The target is a syntaxin N-terminal domain-containing protein from Pentapetalae.

Target sequence: MNDLFSNSFKRNQAQFGDVEAGQETMNLDKFFEDVENVKDDMKGVETFYKKLQDSNEECKTVHNAKKVKELRAKMDADVGQVLKRVKIIKQKLEALEKANANSRNVPGCGPGSSTDRTRSSVVSGLGKKLKDLMDSFQSLRARMNDED

Starting minibinder sequence: SKAQEEAIEEFEEIIEELEDFLENGAKVKKVKKTLRKLEKVAKRALRNKGKLSKKMKEVLFKLEDLSIQILYNYDGVDKEAFKVLKLIVALFS

Co-folded model of the target and the binder:
């Protein structure tokens, strides 16, 4: 079970990071763990995207009807995998945005603080990276349809 | 202070290296090496932390921004990037 949200509950039980000044950096430990998880999911999307690109190029040269059917079935499955994983990434980004909002209520972590700036900038960048992946994916889907 | 001035000089060298990686690309091993150098300088600055000068704040803002951009543009550097970002936050605290 890889539920990263369970680690946030341990923070309330006398963690050893440090007392007062360390509270802010311990909150970032959990945040960065969640960010790494999202980046791993995005890498998975990139993998299926590359598989789709390769399959689309292969379709241009395959003459056997049975192999074309197999290739298209694989492409349909890979499209499904991309959409499924993107939905999970969006849910995780929403959770990170909520965690950032909660963090702003912590003394020293409010708007304008270094902690808030780091959290906000990282989540914004992940969102932009996801948008760029989805734009590329939608462009590929359009090309796949046009060549049929 | 003199400790801050030394740290600023080292930070400015690291800034130039990170900017080069973002503009021209680099091998992940080289990026990790520079981030570990940043970690070392930041830890030293934290041990000698006093009131941050205006210049120190400027270089720390830039290092924060560049480290986040490295996190987006390089795979396999997450642990190093997170360490330096935590240290930069601690320096501002």
């Amino acid at each position: 079970m890889n539920d990263l949200f369970s680690n946030s509950f341990k923070r309330n039980q006398a963690q050893f990071g440090d007392v007062e000044a360390g509270q802010e950096t311990m909150n970032l430990d959990k945040f960065f763990e969640d960010v790494e998880n999202v980046k791993d999911d995005m890498k998975g999307v990139e993998t299926f995207y590359k598989k789709l690109q390769d399959s689309n190029e292969e379709c241009k040269t395959v003459h056997n009807a049975k192999k074309v059917k197999e290739l298209r079935a694989k492409m349909d499955a890979d499209v499904g995998q991309v959409l499924k994983r993107v939905k999970i990434i969006k849910q995780k980004l929403e959770a990170l945005e909520k965690a950032n909002a909660n963090s702003r209520n912590v003394p020293g972590c409010g708007p304008g603080s270094s902690t808030d700036r780091t959290r906000s900038s990282v989540v914004s960048g992940l969102g932009k990276k996801l948008k760029d992946l989805m734009d590329s994916f939608q462009s590929l889907r359009a090309r796949m349809n046009d060549e049929d | 202070s003199k400790a801050q001035e030394e740290a600023i000089e080292e930070f400015e060298e690291i800034i130039e290296e990170l900017e080069d990686f973002l503009e021209n690309g680099a091998k992940v091993k080289k990026v990790k090496k520079t981030l570990r150098k940043l970690e070392k300088v930041a830890k030293r600055a934290l041990r000698n932390k006093g009131k941050l000068s205006k210049k120190m704040k400027e270089v720390l803002f830039k290092l924060e921004d560049l480290s986040i951009q490295i996190l987006y543009n390089y795979d396999g550097v997450d642990k190093e990037a997170f360490k330096v970002l935590k240290l930069i936050v601690a320096l501002f605290s």

Every structure and every effect on binding described here comes from computation, not from an experiment.

## Glutamate 64 to glutamine

In the starting design, our first template, Glu64 on helix 3 forms a salt bridge with the target's Arg117 and a hydrogen bond to its Thr118. With glutamine here, the binder is predicted to bind more avidly.

Gln64 hydrogen bonds to both of those residues and also to target Ser114, including its backbone. An amide can both donate and accept hydrogen bonds, which probably suits this polar patch better than a carboxylate does. This variant becomes the template.

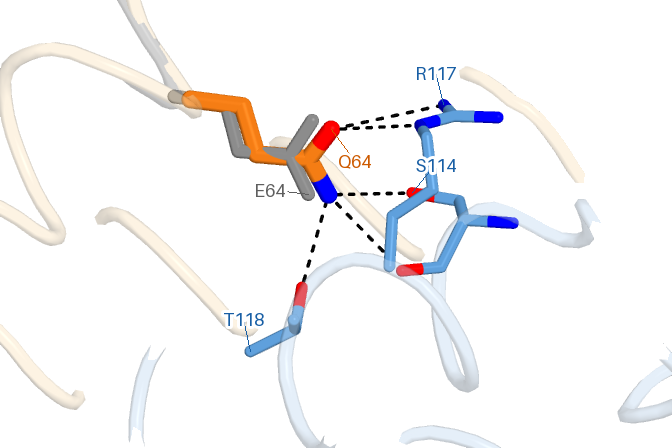
Glutamate 64 to glutamine, with the old side chain in gray, the new one in orange, and target Ser114, Arg117 and Thr118 in blue. The close-ups each come from a single predicted structure, whose polar contacts are dashed; the text counts only contacts that most of the models share.

## Lysine 86 to serine

Lys86, on the binder's helix 4, lies against target Leu28 and Phe32 and pairs with Asp29. The serine variant is expected to be less able to bind.

Ser86 only grazes the two hydrophobic residues, and the salt bridge is gone. Lysine seems to do two jobs, packing with its carbon chain and pairing with its charged tip. The template keeps Lys86.

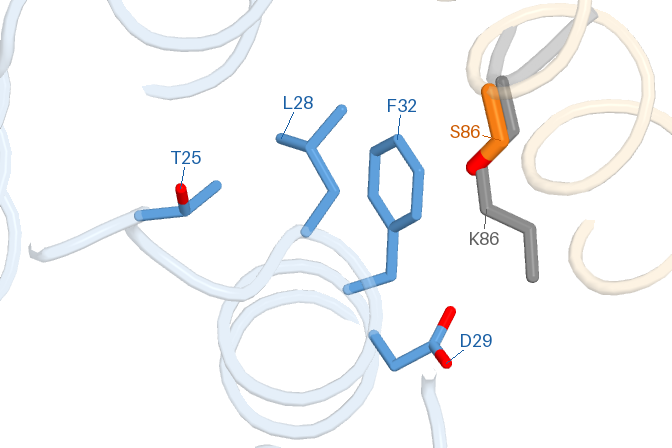
Lysine 86 to serine, with target Thr25, Leu28, Asp29 and Phe32.

## Glutamine 64 to leucine

The binder's Gln64 hydrogen bonds to target Ser114, Arg117 and Thr118. If it becomes leucine, predicted affinity decreases.

Leu64 makes only glancing contact with all three. It is close to glutamine in size but has no polar group, suggesting that hydrogen bonding matters more here than filling space. Gln64 stays.

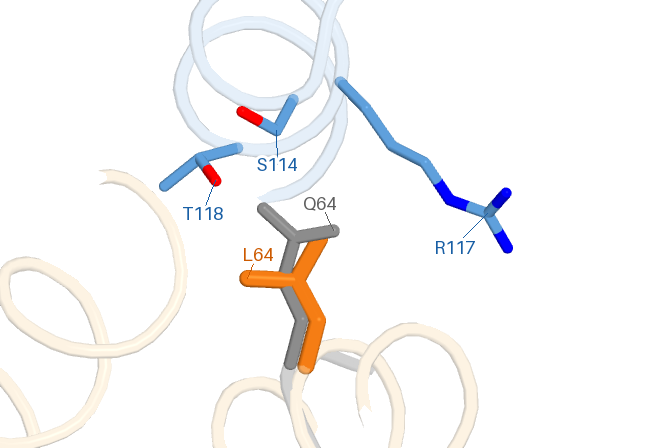
Glutamine 64 to leucine, with target Ser114, Arg117 and Thr118.

## Lysine 29 to serine

Lys29, on the binder's helix 2, has no lasting contact with the target. For the serine variant, computed affinity holds steady.

Ser29 finds no partner either, which likely explains the indifference. The template is unchanged.

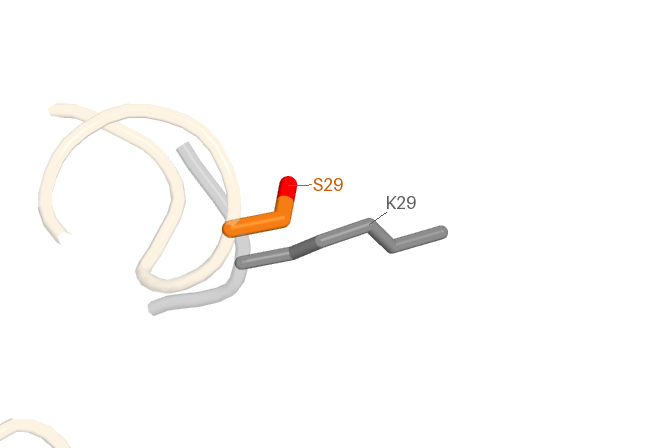
Lysine 29 to serine, with no target residue close enough to draw.

## Leucine 71 to serine

Leu71, on the binder's helix 3, rests against target Val122 and makes a backbone hydrogen bond to target Lys39. In the serine variant, the modelled interaction is weakened.

Ser71 keeps the backbone bond but loses Val122, and binder Tyr74 loses its own backbone bond to Lys39. A polar hydroxyl may be a poor neighbour for the hydrophobic valine. Leu71 is retained.

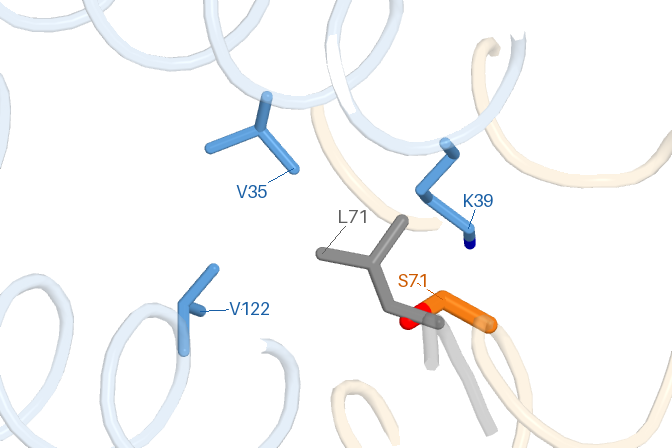
Leucine 71 to serine, with target Val35, Lys39 and Val122.

## Phenylalanine 82 to methionine

On helix 4, the binder's Phe82 covers target Phe32, Val35 and Glu36. With methionine in place, predicted binding falls.

Met82 still meets Phe32 and Val35, but not Glu36. A broad, rigid ring probably fits this surface better than a flexible chain, even a hydrophobic one. The template keeps Phe82.

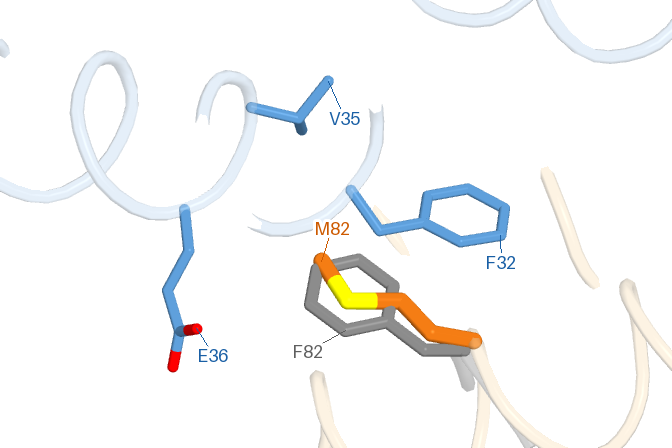
Phenylalanine 82 to methionine, with target Phe32, Val35 and Glu36.

## Valine 89 to alanine

The binder's Val89, also on helix 4, nestles among target Thr25, Leu28 and Ser114. With alanine, the binder is expected to bind less avidly.

Ala89 merely brushes target Glu24, Leu28, Ser114 and Thr115. Removing two methyl groups likely leaves a gap where the binder spans two target helices. Val89 stays.

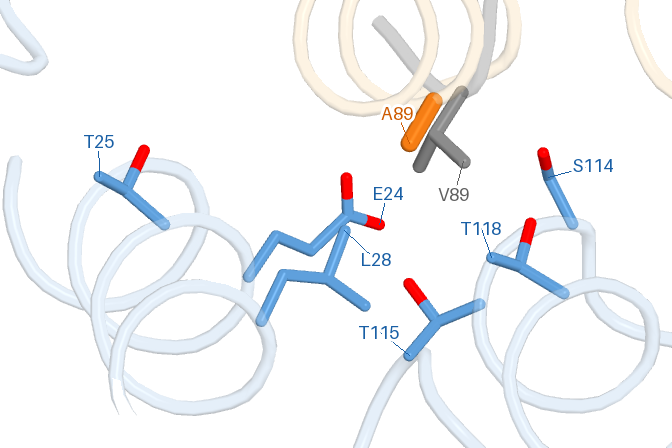
Valine 89 to alanine, with target Glu24, Thr25, Leu28, Ser114, Thr115 and Thr118.

## Phenylalanine 92 to glutamine

Phe92, at the end of the binder's helix 4, leans on target Ser114. The change to glutamine is predicted to leave the binder far better able to bind.

Gln92 keeps that contact and adds a hydrogen bond to Ser114, while binder Gln64 gives up one of its bonds to the same serine. An amide plausibly suits this polar site better than a ring, though the exchange of bonds hardly explains so large a gain. This variant, with Gln64 and Gln92, becomes the template.

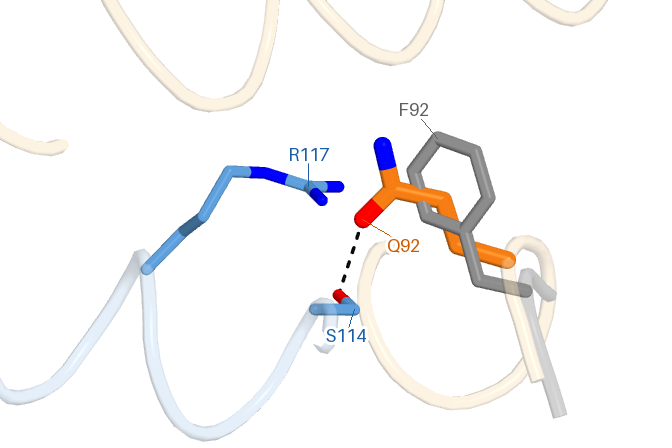
Phenylalanine 92 to glutamine, with target Ser114 and Arg117.

## Aspartate 78 to asparagine

Asp78, on the binder's helix 4, lies against target Lys39 in a salt bridge, but is also near the negative charge of target Glu36. If it becomes asparagine, affinity is expected to stay put.

Asn78 hydrogen bonds to both residues. Neutralizing the charge removes a repulsion and an attraction together, and the two may cancel. The template keeps Asp78.

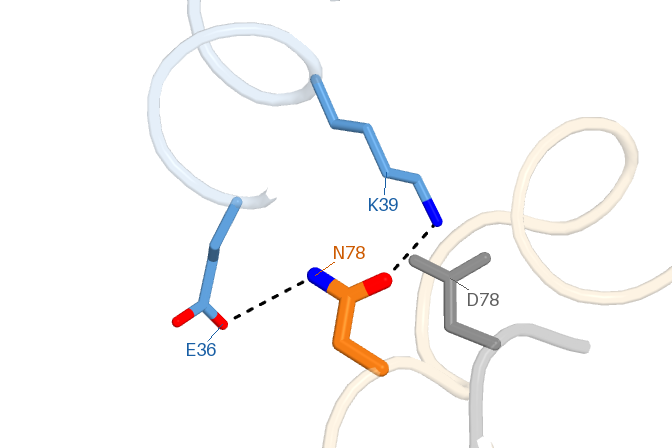
Aspartate 78 to asparagine, with target Glu36 and Lys39.

## Glutamine 92 to methionine

The binder's Gln92 both touches and hydrogen bonds to target Ser114. For the methionine variant, predicted affinity declines.

Met92 keeps only the packing, although binder Gln64 regains its lost bond to Ser114. Since methionine has a similar reach, the result points to the amide as glutamine's useful feature. Gln92 stays.

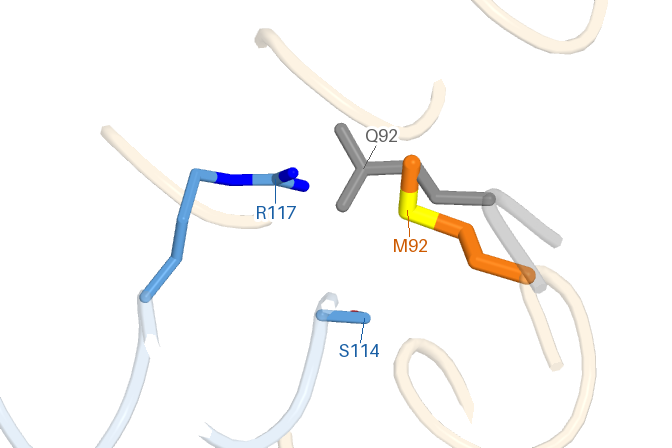
Glutamine 92 to methionine, with target Ser114 and Arg117.

## Tyrosine 72 to asparagine

Tyr72, on the binder's helix 3, lies over target Gly125 and makes a backbone hydrogen bond to target Lys129. In the asparagine variant, the modelled interaction is preserved.

Asn72 still touches Gly125, without the bond to Lys129. That a much smaller residue does about as well suggests the ring contributes little. The change is not carried forward.

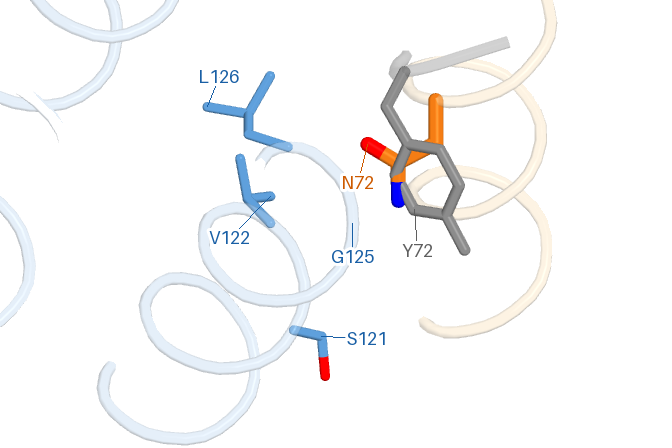
Tyrosine 72 to asparagine, with target Ser121, Val122, Gly125 and Leu126.

## Leucine 85 to glutamate

The binder's Leu85, on helix 4, presses against target Phe32. With glutamate in place, computed binding falls.

Glu85 still meets Phe32 and gains a hydrogen bond to target Thr118, while several helix 3 contacts rearrange. One new bond probably cannot repay the cost of stripping water from a charge beside an aromatic ring. Leu85 is retained.

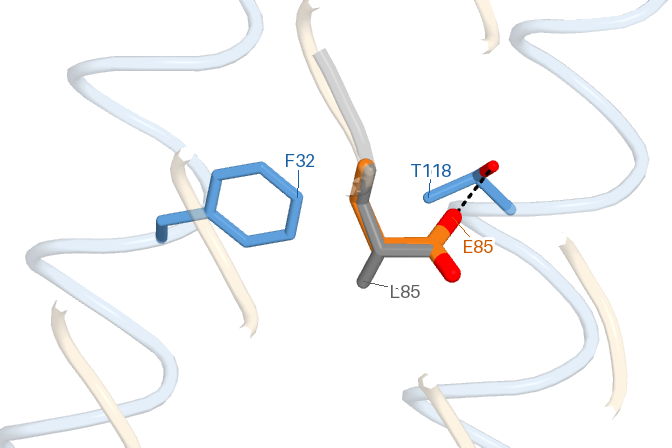
Leucine 85 to glutamate, with target Phe32 and Thr118.

## Tyrosine 72 to isoleucine

The template's Tyr72 still touches target Gly125 and bonds through its backbone to target Lys129. With isoleucine, the binder is predicted to bind more avidly.

Ile72 keeps both contacts and also packs against Lys129, while binder Ser93 comes to rest on target Glu24. A branched hydrophobic side chain may fit the lysine's carbon chain better than either tyrosine or asparagine. Ile72 joins Gln64 and Gln92 in the template.

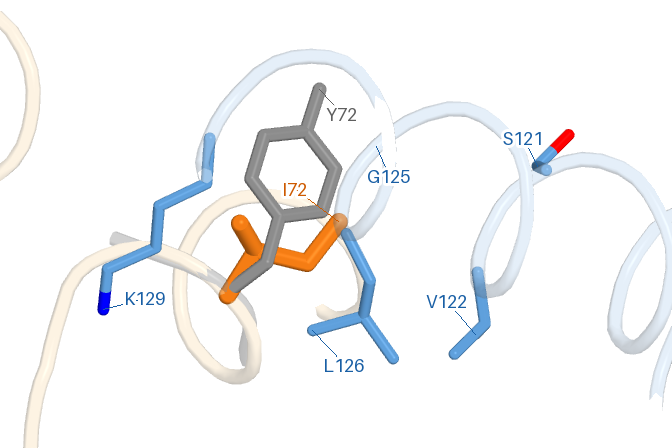
Tyrosine 72 to isoleucine, with target Ser121, Val122, Gly125, Leu126 and Lys129.

## Leucine 71 to alanine

The binder's Leu71 contacts target Val122, with its backbone bonded to target Lys39. The alanine variant is expected to be about as able to bind.

Ala71 keeps the bond and loses Val122, just as serine did, so that lost contact alone cannot explain serine's result. Polarity may be the difference, although the two variants come from different templates. Leu71 stays.

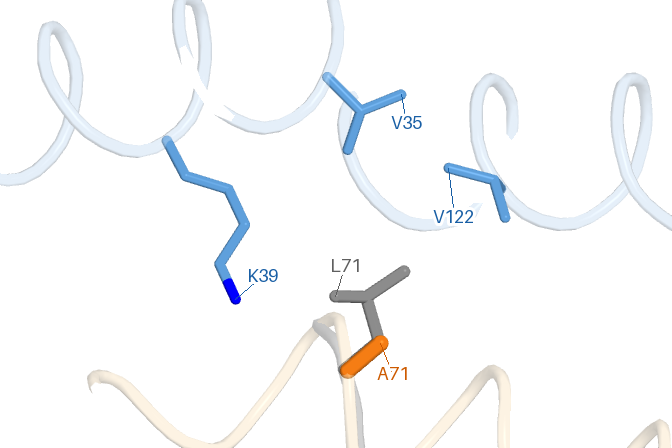
Leucine 71 to alanine, with target Val35, Lys39 and Val122.

## Aspartate 78 to asparagine, alongside Ile72

In the current template, Asp78 still pairs with target Lys39 and sits near target Glu36. If it becomes asparagine, predicted affinity again stays put.

Asn78 hydrogen bonds to both, as before, consistent with an even trade between lost attraction and relieved repulsion. The template is unchanged.

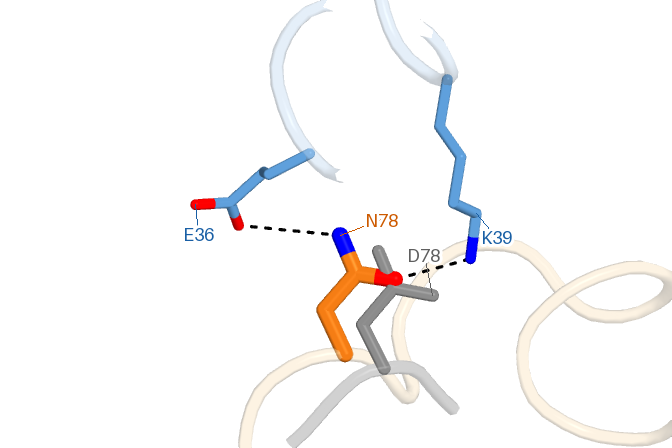
Aspartate 78 to asparagine, with target Glu36 and Lys39.

## Aspartate 75 to leucine

Asp75, in the loop between binder helices 3 and 4, touches target Lys43 and lies near the like charge of target Glu46. For the leucine variant, computed affinity holds steady.

Leu75 keeps the Lys43 contact and removes the repulsion. The contacts do not show why this brings no gain; water may already screen the charges. Asp75 is retained.

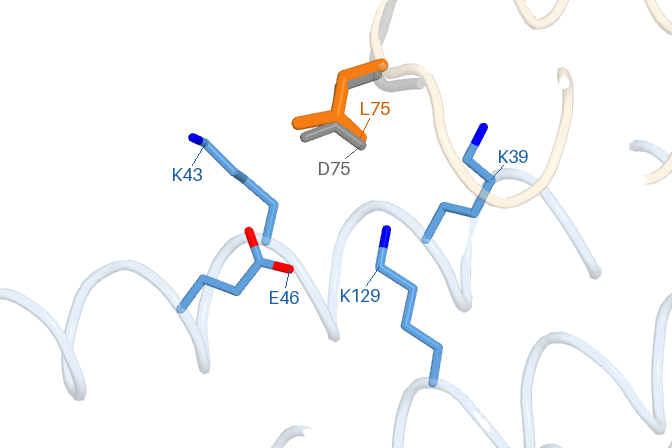
Aspartate 75 to leucine, with target Lys39, Lys43, Glu46 and Lys129.

## Glutamine 4 to glutamate

Gln4, on the binder's helix 1, has no persistent partner on the target. In the glutamate variant, the modelled interaction is preserved.

Glu4 has none either, so its charge is probably too remote to matter. The template keeps Gln4.

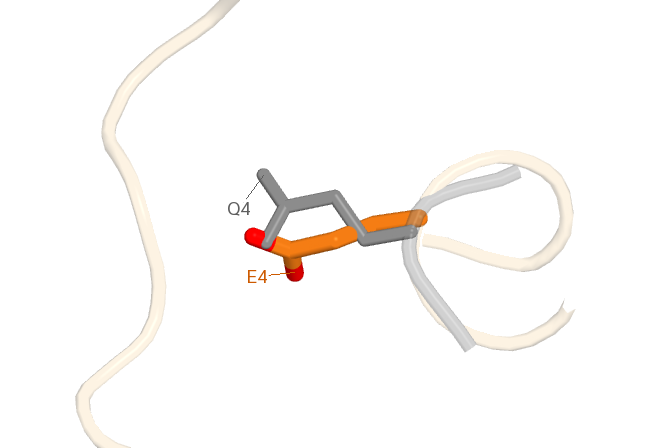
Glutamine 4 to glutamate, with no target residue close enough to draw.

## What this target wants

The best design combines glutamate 64 to glutamine, tyrosine 72 to isoleucine and phenylalanine 92 to glutamine. It is predicted to bind far better than the start, and its interface is modelled with confidence.

Final sequence: SKAQEEAIEEFEEIIEELEDFLENGAKVKKVKKTLRKLEKVAKRALRNKGKLSKKMKEVLFKLQDLSIQILINYDGVDKEAFKVLKLIVALQS

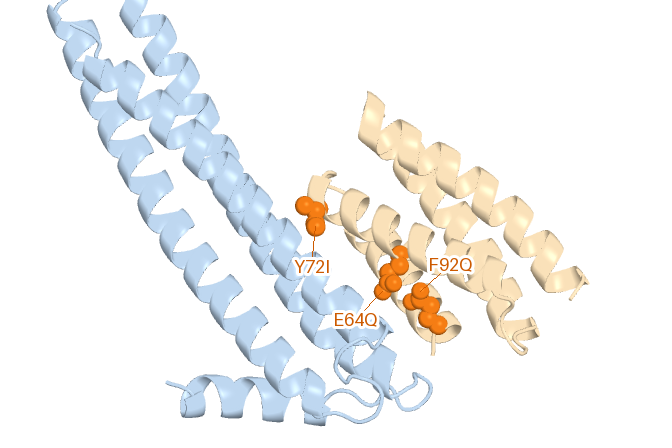
The final complex, with the target in pale blue, the binder in pale orange and the side chains that differ from the start as orange spheres.

Binder helices 3 and 4 carry the interface. Opposite the target's polar Ser114, Arg117 and Thr118, the predictions favor neutral hydrogen bonding side chains, namely glutamine at binder positions 64 and 92. Around target Leu28 and Phe32, they favor hydrophobic bulk from the binder's Phe82, Leu85 and Val89, with Lys86 reaching target Asp29. Against target Gly125 and Lys129, isoleucine is the best of the three residues compared at binder position 72.

The predictions argue against hydrophobic replacements for the two glutamines, shorter side chains at binder positions 86 and 89, losing the ring at 82, a negative charge at 85, and serine at 71. Alanine at 71, leucine at 75, asparagine at 78 and the changes at 4 and 29, away from the interface, are tolerated but bring no predicted gain.